Biochemist: The starting design is an antibody Fv: VH: EVQLQQSGPELVKPGASVKISCKASGYTFTDHHMNWVKQSHGKNLEWIGLINTYNDRIRYNQKFKGKATLTVDKSSRTAYMELLSLTSEDSAVYYCARYVNTASGFDVWGAGTTVTVSS VL: DIQMTQTTSSLSASLGDRVTISCRASQDIRKYLHWYQQKPDGTVNLLIFYANELKSGVPSRFSGSGSGTDYSLTISNLEQEDIATYFCQQSNSSPRTFGGGTKLEIK
Its target is 50S ribosomal protein L17 from a Hydrogenedentes bacterium: MKHRIKHRKLNRLVRERKALMKGLAIRLIEKGRVRTTVARAKELRKFVEPLVTRAKVDTVANRRLVASRLPHKPSVRKLFEDYGAKRFSDRPGGYLRVIKISGFRTGDAARMAEVRWSDRRPGASSRG

Co-folded model of the target and the binder:
């Protein structure tokens, strides 16, 4: 049986997933790292990295776009004034690392990972 | 008004070195990276490197490692580039240009400093 | 190094024309592409950044487009002051690299 036949239930799941991503993003921006499942960590990277890139172009339109995805004024300010403008100013992407945490199995639990900022100097000439 | 004022033309002999300057005004100097660009024969532009004016970290185009040395003096808001062991191939116009981040481009350029290497 | 190619080195057009200058990257540069104007006196101005963002104070007759490896600068309603050489530049990878330039002349 497909869950898509209950329209209200599907809409609630989408809203809950968006709220989860926003909460994880706020924690990442505030604390510099956050632990979650590997699947959520990869989704969080996909959610946050475009916001950092967008924040490099500081316009009213881009502040509105970022704020619509992440409605938390301190986090938006930090993306534009710290991460986009300064911390990752000479890096075109790859702002986040997903580090899998070994040995965490509780039978039914998904494997865990830590998401953190990747602001150390890259080696090799292929990085910008 | 944001301005980058470069030092005047240099006529130098092969084997010597030269240090050219780029003085910034009208903005917070430590909020932007300073880039240097070489233009040969009024044509090709080559990025030499950048210096982070806050923490002095440098990124060079590998082609210019050992040729160029980038420094800053925060108190005078001045960036410097020293070119070493000059040859005729170093004769060019050298620009300083600031940038905020990789998405912003070089939004302000100096007027250029002509370096002529002749015997 | 990412090679940036501007296949047209020189372009002649009439006042009021629409011209398009092309720039191709040797690999995906993810819109980290900027356009500069160099006037005959050597003055360099940023026109377009991040493929299609117009720098403040630049006339709206300038526009940029493209993604991936293919980018273009369009100048509509060409004016006398647009006599210049136009360079593209990528910031996706180190070293930053420039195209060879396209010289625009008014006939």
């Amino acid at each position: 049986m497909k869950h898509r036949i209950k329209h209200r239930k599907l809409n609630r799941l989408v809203r809950e997933r968006k709220a989860l991503m926003k909460g994880l993003a706020i924690r990442l921006i505030e604390k510099g790292r956050v632990r979650t499942t590997v699947a959520r960590a990869k989704e969080l990277r996909k959610f946050v990295e475009p916001l950092v890139t967008r924040a490099k172009v500081d316009t009213v339109a881009n502040r509105r776009l970022v704020a619509s995805r992440l409605p938390h004024k301190p986090s938006v300010r930090k993306l534009f004034e710290d991460y986009g403008a300064k911390r990752f100013s000479d890096r075109p992407g790859g702002y986040l690392r997903v580090i899998k945490i070994s040995g965490f199995r509780t039978g039914d639990a998904a494997r865990m990972a830590e998401v953190r900022w990747s602001d150390r100097r890259p080696g090799a000439s292929s990085r910008g | 008004e944001v301005q980058l004022q470069q030092s005047g033309p240099e006529l130098v002999k092969p084997g010597a070195s030269v240090k050219i300057s780029c003085k910034a005004s009208g903005y917070t100097f430590t909020d932007h990276h300073m880039n240097w660009v070489k233009q040969s024969h009024g044509k090709n532009l080559e990025w030499i490197g950048l210096i982070n004016t806050y923490n002095d970290r440098i990124r060079y185009n590998q082609k210019f490692k050992g040729k160029a040395t980038l420094t800053v003096d925060k108190s005078s808001r001045t960036a410097y580039m020293e070119l070493l062991s000059l040859t005729s191939e170093d004769s060019a116009v050298y620009y300083c240009a600031r940038y905020v981040n990789t998405a912003s481009g070089f939004d302000v350029w100096g007027a250029g400093t002509t370096v002529t290497v002749s015997s | 190094d990412i090679q940036m190619t501007q296949t047209t080195s020189s372009l002649s057009a009439s006042l009021g024309d629409r011209v398009t200058i092309s720039c191709r990257a040797s690999q995906d540069i993810r819109k980290y592409l900027h356009w500069y104007q160099q006037k005959p006196d050597g003055t360099v101005n940023l026109l377009i950044f991040y493929a299609n963002e117009l720098k403040s104070g630049v006339p709206s007759r300038f526009s940029g487009s493209g993604s991936g490896t293919d980018y273009s600068l369009t100048i509509s309603n060409l004016e006398q002051e647009d006599i210049a050489t136009y360079f593209c530049q990528q910031s996706n990878s180190s070293p930053r690299t420039f195209g060879g330039g396209t010289k625009l002349e008014i006939k």
How does it sit?

Structural biologist: All the structures and outcomes here are computed predictions, not assay results. Numbering is sequential along each chain; HC and LC mark the antibody's heavy and light chains, and unmarked residues are the target's.

In the third heavy-chain loop, HC Asn101, HC Thr102 and HC Ala103 gather around Lys56. HC His33 hydrogen-bonds to Ser89, and HC Arg59 forms a salt bridge with Asp90. LC Tyr32 rests against Pro92, while LC Phe49, LC Tyr50 and LC Glu53 cover Val57.

Biochemist: The first round changes HC histidine 33 to tryptophan and HC tyrosine 99 to glutamine. The histidine bonds to Ser89; the tyrosine grazes Ser89 and Asp90. Is affinity expected to increase?

Structural biologist: No, a decrease is expected. No reliable pose emerges. Tryptophan may be too bulky beside Ser89, but either replacement could be responsible.

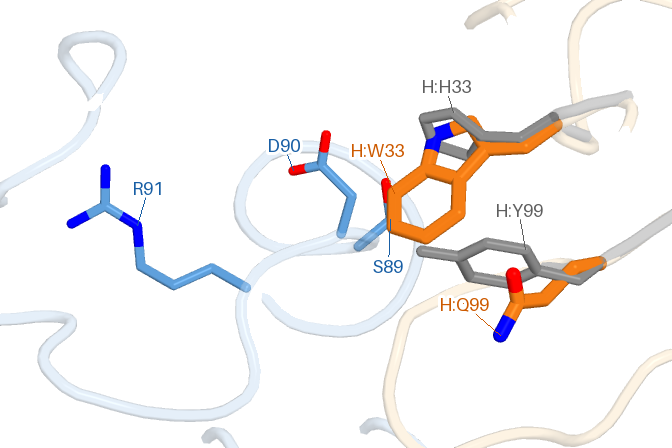
HC histidine 33 to tryptophan and HC tyrosine 99 to glutamine, overlaid on the earlier pose near Ser89, Asp90 and Arg91, with old side chains gray, new ones orange and target residues blue. Throughout, dashed lines are the polar contacts of just the one model drawn; the text goes by what most predictions agree on, which may be fewer bonds.

Biochemist: Take HC arginine 57 to tyrosine. The arginine only brushes Arg121. Is this variant predicted to bind more poorly than the incumbent, our best design so far?

Structural biologist: Yes, it is a poorer predicted binder, with no dependable pose. That faint original contact doesn't explain the loss.

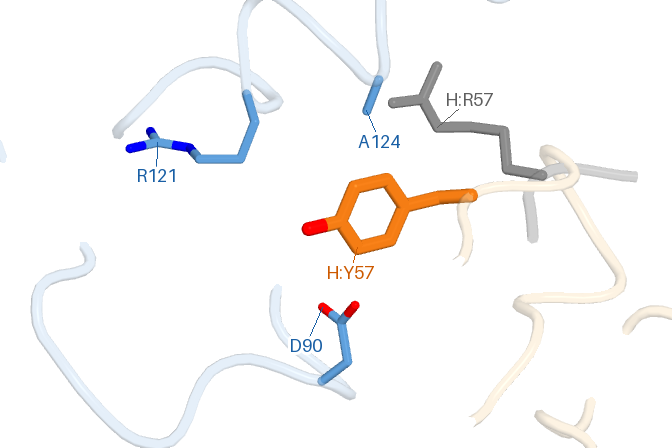
HC arginine 57 to tyrosine, with Asp90, Arg121 and Ala124.

Biochemist: Now HC asparagine 101 to leucine, LC tyrosine 32 to glutamine and LC serine 91 to lysine. The asparagine bonds to Lys56's backbone, the tyrosine contacts Pro92 and Tyr95, and the serine skims Pro92. How does predicted affinity change?

Structural biologist: Predicted affinity falls, and the placement becomes uncertain. Leucine's side chain cannot hydrogen-bond, glutamine lacks a ring, and lysine adds positive charge near a basic surface. Any could contribute.

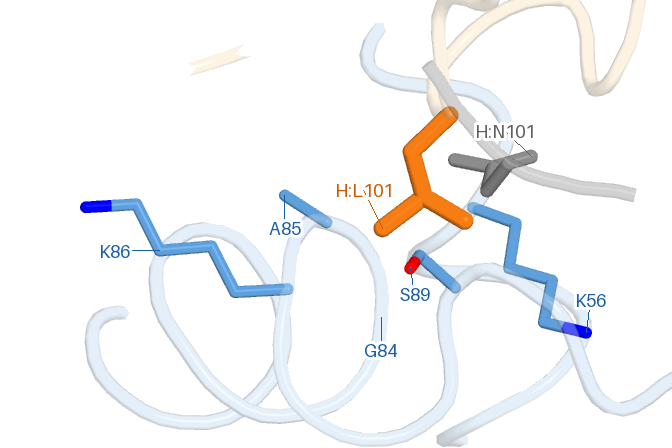
HC asparagine 101 to leucine, overlaid on the earlier pose near Lys56, Gly84 and Ser89.

Biochemist: HC threonine 102 to isoleucine replaces a residue that bonds to Lys56, touches Asp90 and pairs backbones with Ser89. Can I order it without expecting weaker binding?

Structural biologist: Yes, predicted binding improves greatly, making this the incumbent. Isoleucine keeps the backbone bond and lies against Asp90, Arg91 and Pro92. LC Tyr32 now bonds to Lys56, though HC His33 releases Ser89. A larger hydrophobic side chain probably fits this target loop more snugly.

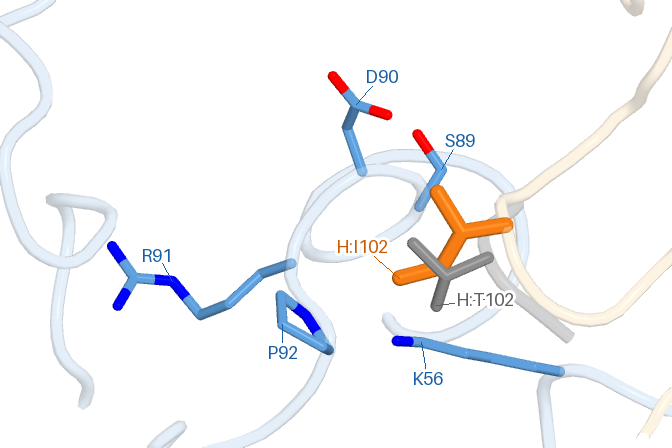
HC threonine 102 to isoleucine, with Lys56 and Ser89 through Pro92.

Biochemist: Consider HC leucine 50 to tyrosine with HC arginine 57 to serine. The leucine has no stable contact, and the arginine sits near the similarly charged Arg127. Is predicted binding lost?

Structural biologist: Yes, predicted binding declines. The tyrosine bonds to Asp90, but the serine makes no lasting contact and HC Val100 leaves Ala85. Both rounds removing HC Arg57 fare worse, so it may help in ways its contacts don't reveal.

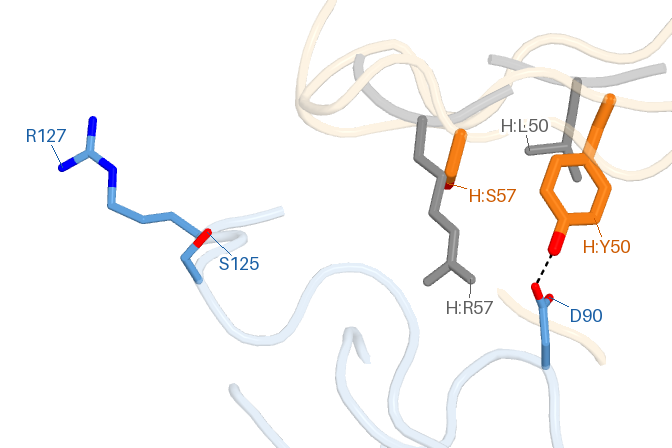
HC leucine 50 to tyrosine and HC arginine 57 to serine, with Asp90 and Arg127.

Biochemist: Next come HC isoleucine 102 to tyrosine and LC tyrosine 32 to methionine. Both original residues lean on Pro92. Is affinity expected to increase?

Structural biologist: No, a large decrease is expected, without a trustworthy pose. The new ring may crowd the target loop, or the lost LC ring may be needed; this round cannot separate them.

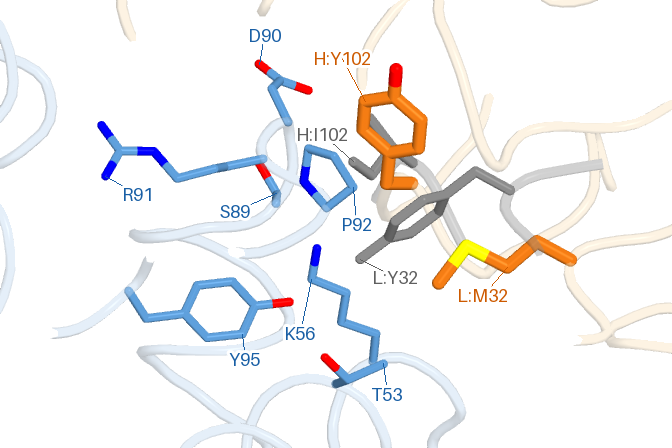
HC isoleucine 102 to tyrosine and LC tyrosine 32 to methionine, with Lys56, Pro92 and Tyr95.

Biochemist: What about LC tyrosine 32 to alanine alone? The tyrosine covers Pro92 and bonds to its backbone, Lys56 and Tyr95. Is this a poorer predicted binder than the incumbent?

Structural biologist: Yes, it is predicted to be far poorer, and its placement is unresolved. Alanine offers neither ring nor hydroxyl, so it presumably sacrifices both packing and hydrogen bonds.

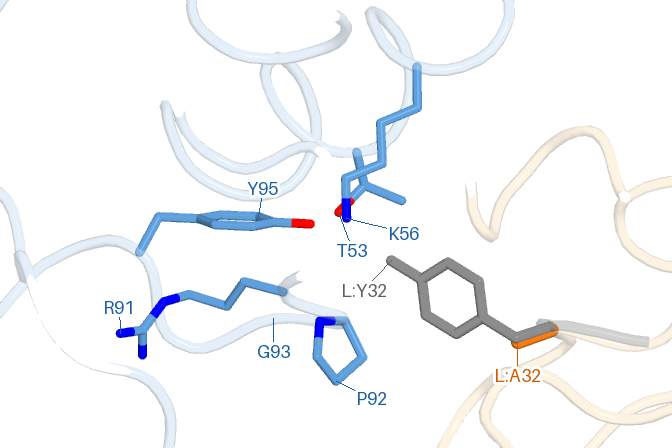
LC tyrosine 32 to alanine, overlaid on the earlier pose near Lys56, Pro92 and Tyr95.

Biochemist: LC tyrosine 50 to asparagine changes a residue lying against Thr53 and Val57. Describe the change in predicted affinity.

Structural biologist: Predicted affinity falls steeply, leaving no convincing pose. Small, polar asparagine probably cannot cover the valine as an aromatic ring does.

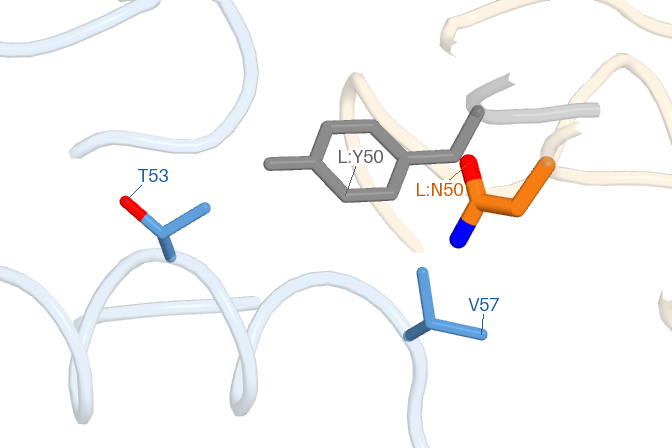
LC tyrosine 50 to asparagine, with Thr53 and Val57.

Biochemist: Now HC histidine 33 to aspartate, HC valine 100 to arginine and LC glutamate 53 to asparagine. The originals respectively graze Ser89, touch Ala85 and touch Val57. Can I order this without expecting a loss?

Structural biologist: Yes, predicted binding improves, and all three join the incumbent. HC Asp33 bonds to Ser89. HC Arg100 retains Ala85, forms a salt bridge with Asp58 and bonds to the backbones of Ala55, Lys56 and Phe80. LC Asn53 makes only glancing contact. Arginine's reach toward backbone carbonyls plausibly helps, but no replacement is isolated.

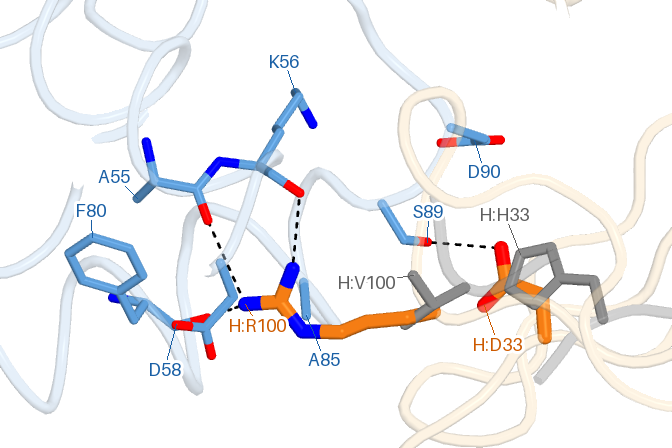
HC valine 100 to arginine and HC histidine 33 to aspartate, with Asp58, Phe80, Ala85 and Ser89.

Biochemist: With HC asparagine 55 to tyrosine, where the asparagine just reaches Lys86 and Arg87, is predicted binding lost?

Structural biologist: No, predicted binding is preserved, and the incumbent stays. Tyrosine lies against both and bonds to Asp82, but HC Tyr54 loses Arg87, so the changes may cancel.

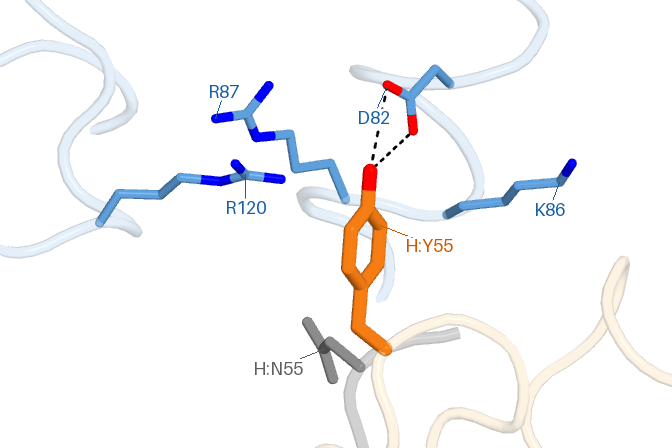
HC asparagine 55 to tyrosine, with Asp82, Lys86 and Arg87.

Biochemist: Take HC threonine 30 to tyrosine, HC arginine 100 to isoleucine and HC isoleucine 102 to leucine. The threonine brushes Lys86, the arginine holds its polar network, and HC Ile102 contacts Ser89, Asp90 and Pro92. Is an affinity increase expected?

Structural biologist: No, a large decrease is expected. The pose shifts, HC Tyr30 and HC Ile100 scarcely reach the target, and HC Asp33 loses Ser89. HC Leu102 keeps its predecessor's contacts, making the missing arginine the likeliest cause, though unproven.

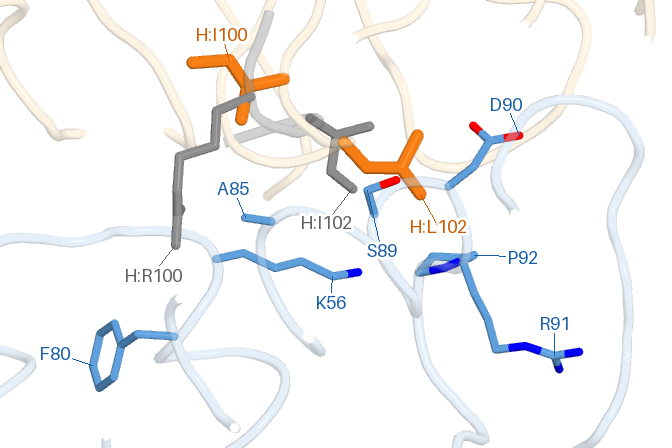
HC isoleucine 102 to leucine and HC arginine 100 to isoleucine, with Phe80, Ala85 and Pro92.

Biochemist: Next are HC histidine 32 to tyrosine and LC phenylalanine 49 to tryptophan. The histidine has no consistent contact; the phenylalanine now only skims Val57. Is this a poorer predicted binder?

Structural biologist: No, it is predicted to bind better, and both enter the incumbent. LC Trp49, a framework residue, spreads over Val57 and Thr59, while HC Tyr32 finds no regular partner. The broader ring may explain the gain, though it isn't tested alone. Meanwhile, HC Arg100 loses its bonds to Asp58 and Lys56.

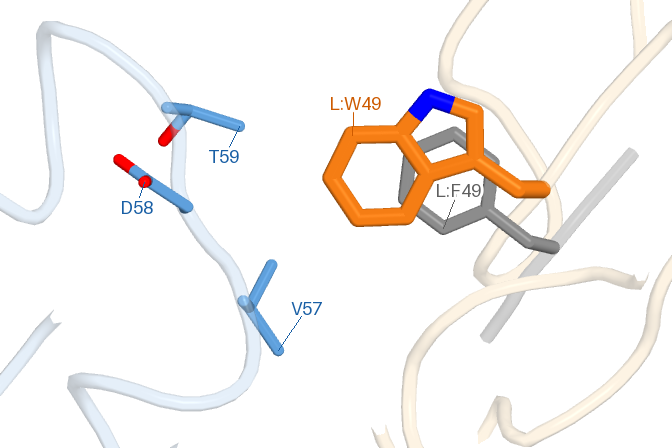
LC phenylalanine 49 to tryptophan, with Val57, Asp58 and Thr59.

Biochemist: HC asparagine 52 to alanine changes a residue bonded to Ser89 and Lys86's backbone. What happens to predicted affinity?

Structural biologist: Predicted affinity holds steady, so the incumbent stands. Alanine loses both bonds, but HC Arg57 picks up those partners and Arg87's backbone, which may compensate.

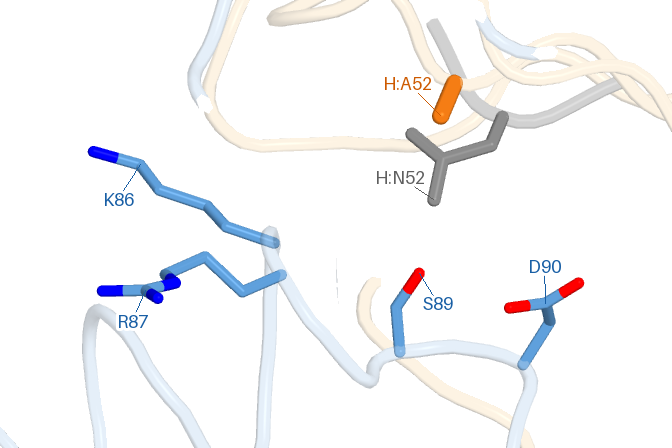
HC asparagine 52 to alanine, with Lys86, Arg87 and Ser89.

Biochemist: Consider HC isoleucine 102 to methionine. The isoleucine touches Lys56, Asp90 and Pro92 and pairs backbones with Ser89. Can I order it without expecting weaker binding?

Structural biologist: Yes, predicted binding holds, although the incumbent remains. Methionine keeps those contacts and adds Arg91, suggesting the site accepts different hydrophobic side chains of similar size.

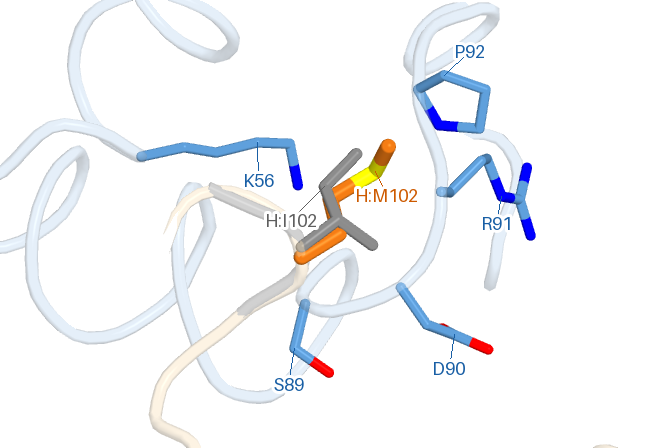
HC isoleucine 102 to methionine, with Lys56 and Ser89 through Pro92.

Biochemist: Now HC aspartate 31 to tyrosine, HC tyrosine 99 to tryptophan and LC asparagine 53 to isoleucine. The aspartate forms a salt bridge with Lys86, HC Tyr99 grazes Ser89 and Asp90, and the asparagine brushes Thr59. Is predicted binding lost?

Structural biologist: No, predicted binding is preserved, without displacing the incumbent. HC Tyr31 rests on Lys86, the other two contribute little contact, and HC Arg100 regains Asp58. Packing may offset the lost charge pair.

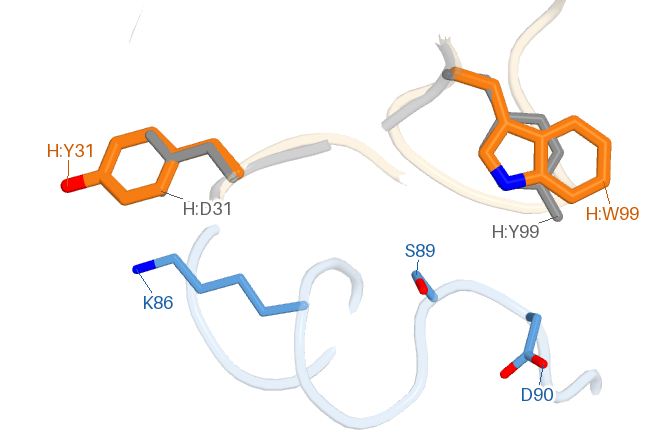
HC aspartate 31 to tyrosine and HC tyrosine 99 to tryptophan, with Lys86, Ser89 and Asp90.

Biochemist: Take HC aspartate 31 to phenylalanine, HC aspartate 33 to threonine and LC arginine 96 to glycine. The originals respectively pair with Lys86, bond to Ser89 and skim Asp90. Is affinity expected to increase?

Structural biologist: No, essentially no change is expected, and none is kept. Phenylalanine lies against Lys86, and glycine has no stable contact. Threonine still bonds to Ser89 without putting negative charge beside Asp90, so that bond apparently needs no charge.

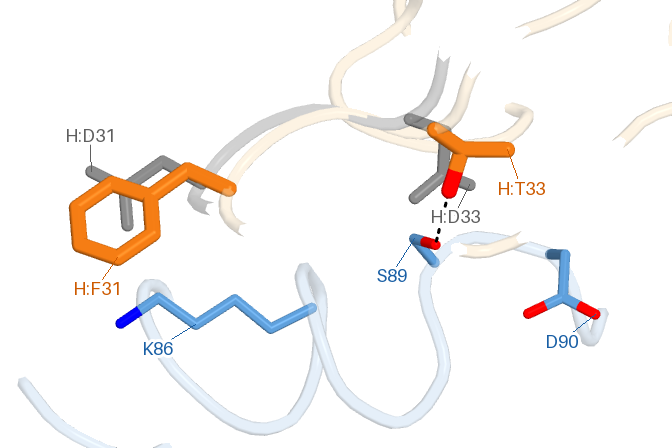
HC aspartate 33 to threonine and HC aspartate 31 to phenylalanine, with Lys86, Ser89 and Asp90.

Biochemist: And HC aspartate 31 to tyrosine alone, replacing Lys86's salt-bridge partner? Is that a poorer predicted binder than the incumbent?

Structural biologist: No, it is predicted to be equivalent, so the aspartate stays. Tyrosine rests on Lys86, and HC Arg100 again recovers Asp58. Lysine has a charged tip and a hydrocarbon stem, which may be why either partner serves.

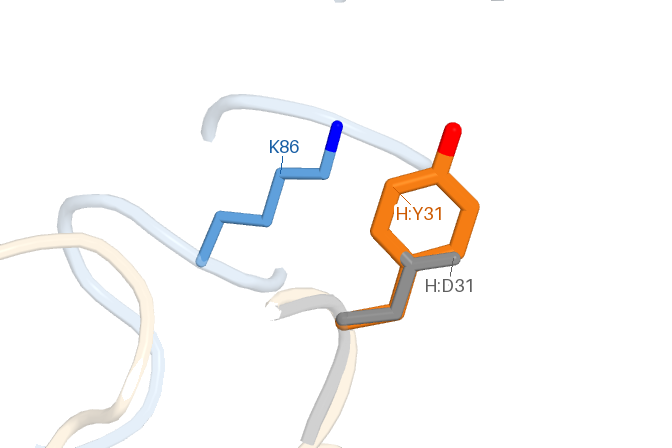
HC aspartate 31 to tyrosine, with Lys86.

Biochemist: Which design comes out best?

Structural biologist: The one carrying HC Tyr32, HC Asp33, HC Arg100, HC Ile102, LC Trp49 and LC Asn53. It is predicted to bind far better than the start, with a confidently modelled interface. Its sequence is: VH: EVQLQQSGPELVKPGASVKISCKASGYTFTDYDMNWVKQSHGKNLEWIGLINTYNDRIRYNQKFKGKATLTVDKSSRTAYMELLSLTSEDSAVYYCARYRNIASGFDVWGAGTTVTVSS VL: DIQMTQTTSSLSASLGDRVTISCRASQDIRKYLHWYQQKPDGTVNLLIWYANNLKSGVPSRFSGSGSGTDYSLTISNLEQEDIATYFCQQSNSSPRTFGGGTKLEIK

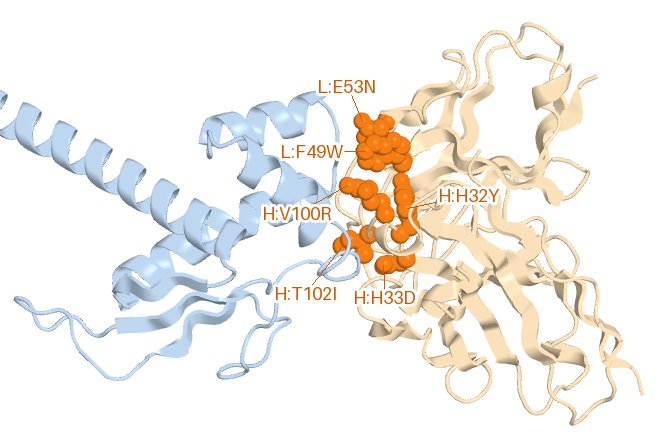
The whole final complex, with the target pale blue, the binder pale orange and side chains differing from the start as orange spheres.

Biochemist: What does this target want from a binder?

Structural biologist: The predictions favor a medium-sized hydrophobic residue at HC 102, isoleucine or methionine, lying against Asp90 and Pro92 while its backbone bonds to Ser89. They favor aromatic cover for Val57 from LC Tyr50 and probably LC Trp49. HC Arg100 and HC Asn101 appear to provide useful hydrogen bonds to the target's backbone, though that evidence comes from combined replacements.

HC 33 seems suited to a small polar partner for Ser89. HC 31 accepts an acid or an aromatic ring, while HC 52 tolerates alanine and HC 55 tyrosine.

Avoid shrinking LC Tyr50 or LC Tyr32, although the latter is not among the final design's main contacts, and be wary of removing HC Arg57 or HC Arg100. Extra hydrogen bonds alone don't guarantee better predicted binding.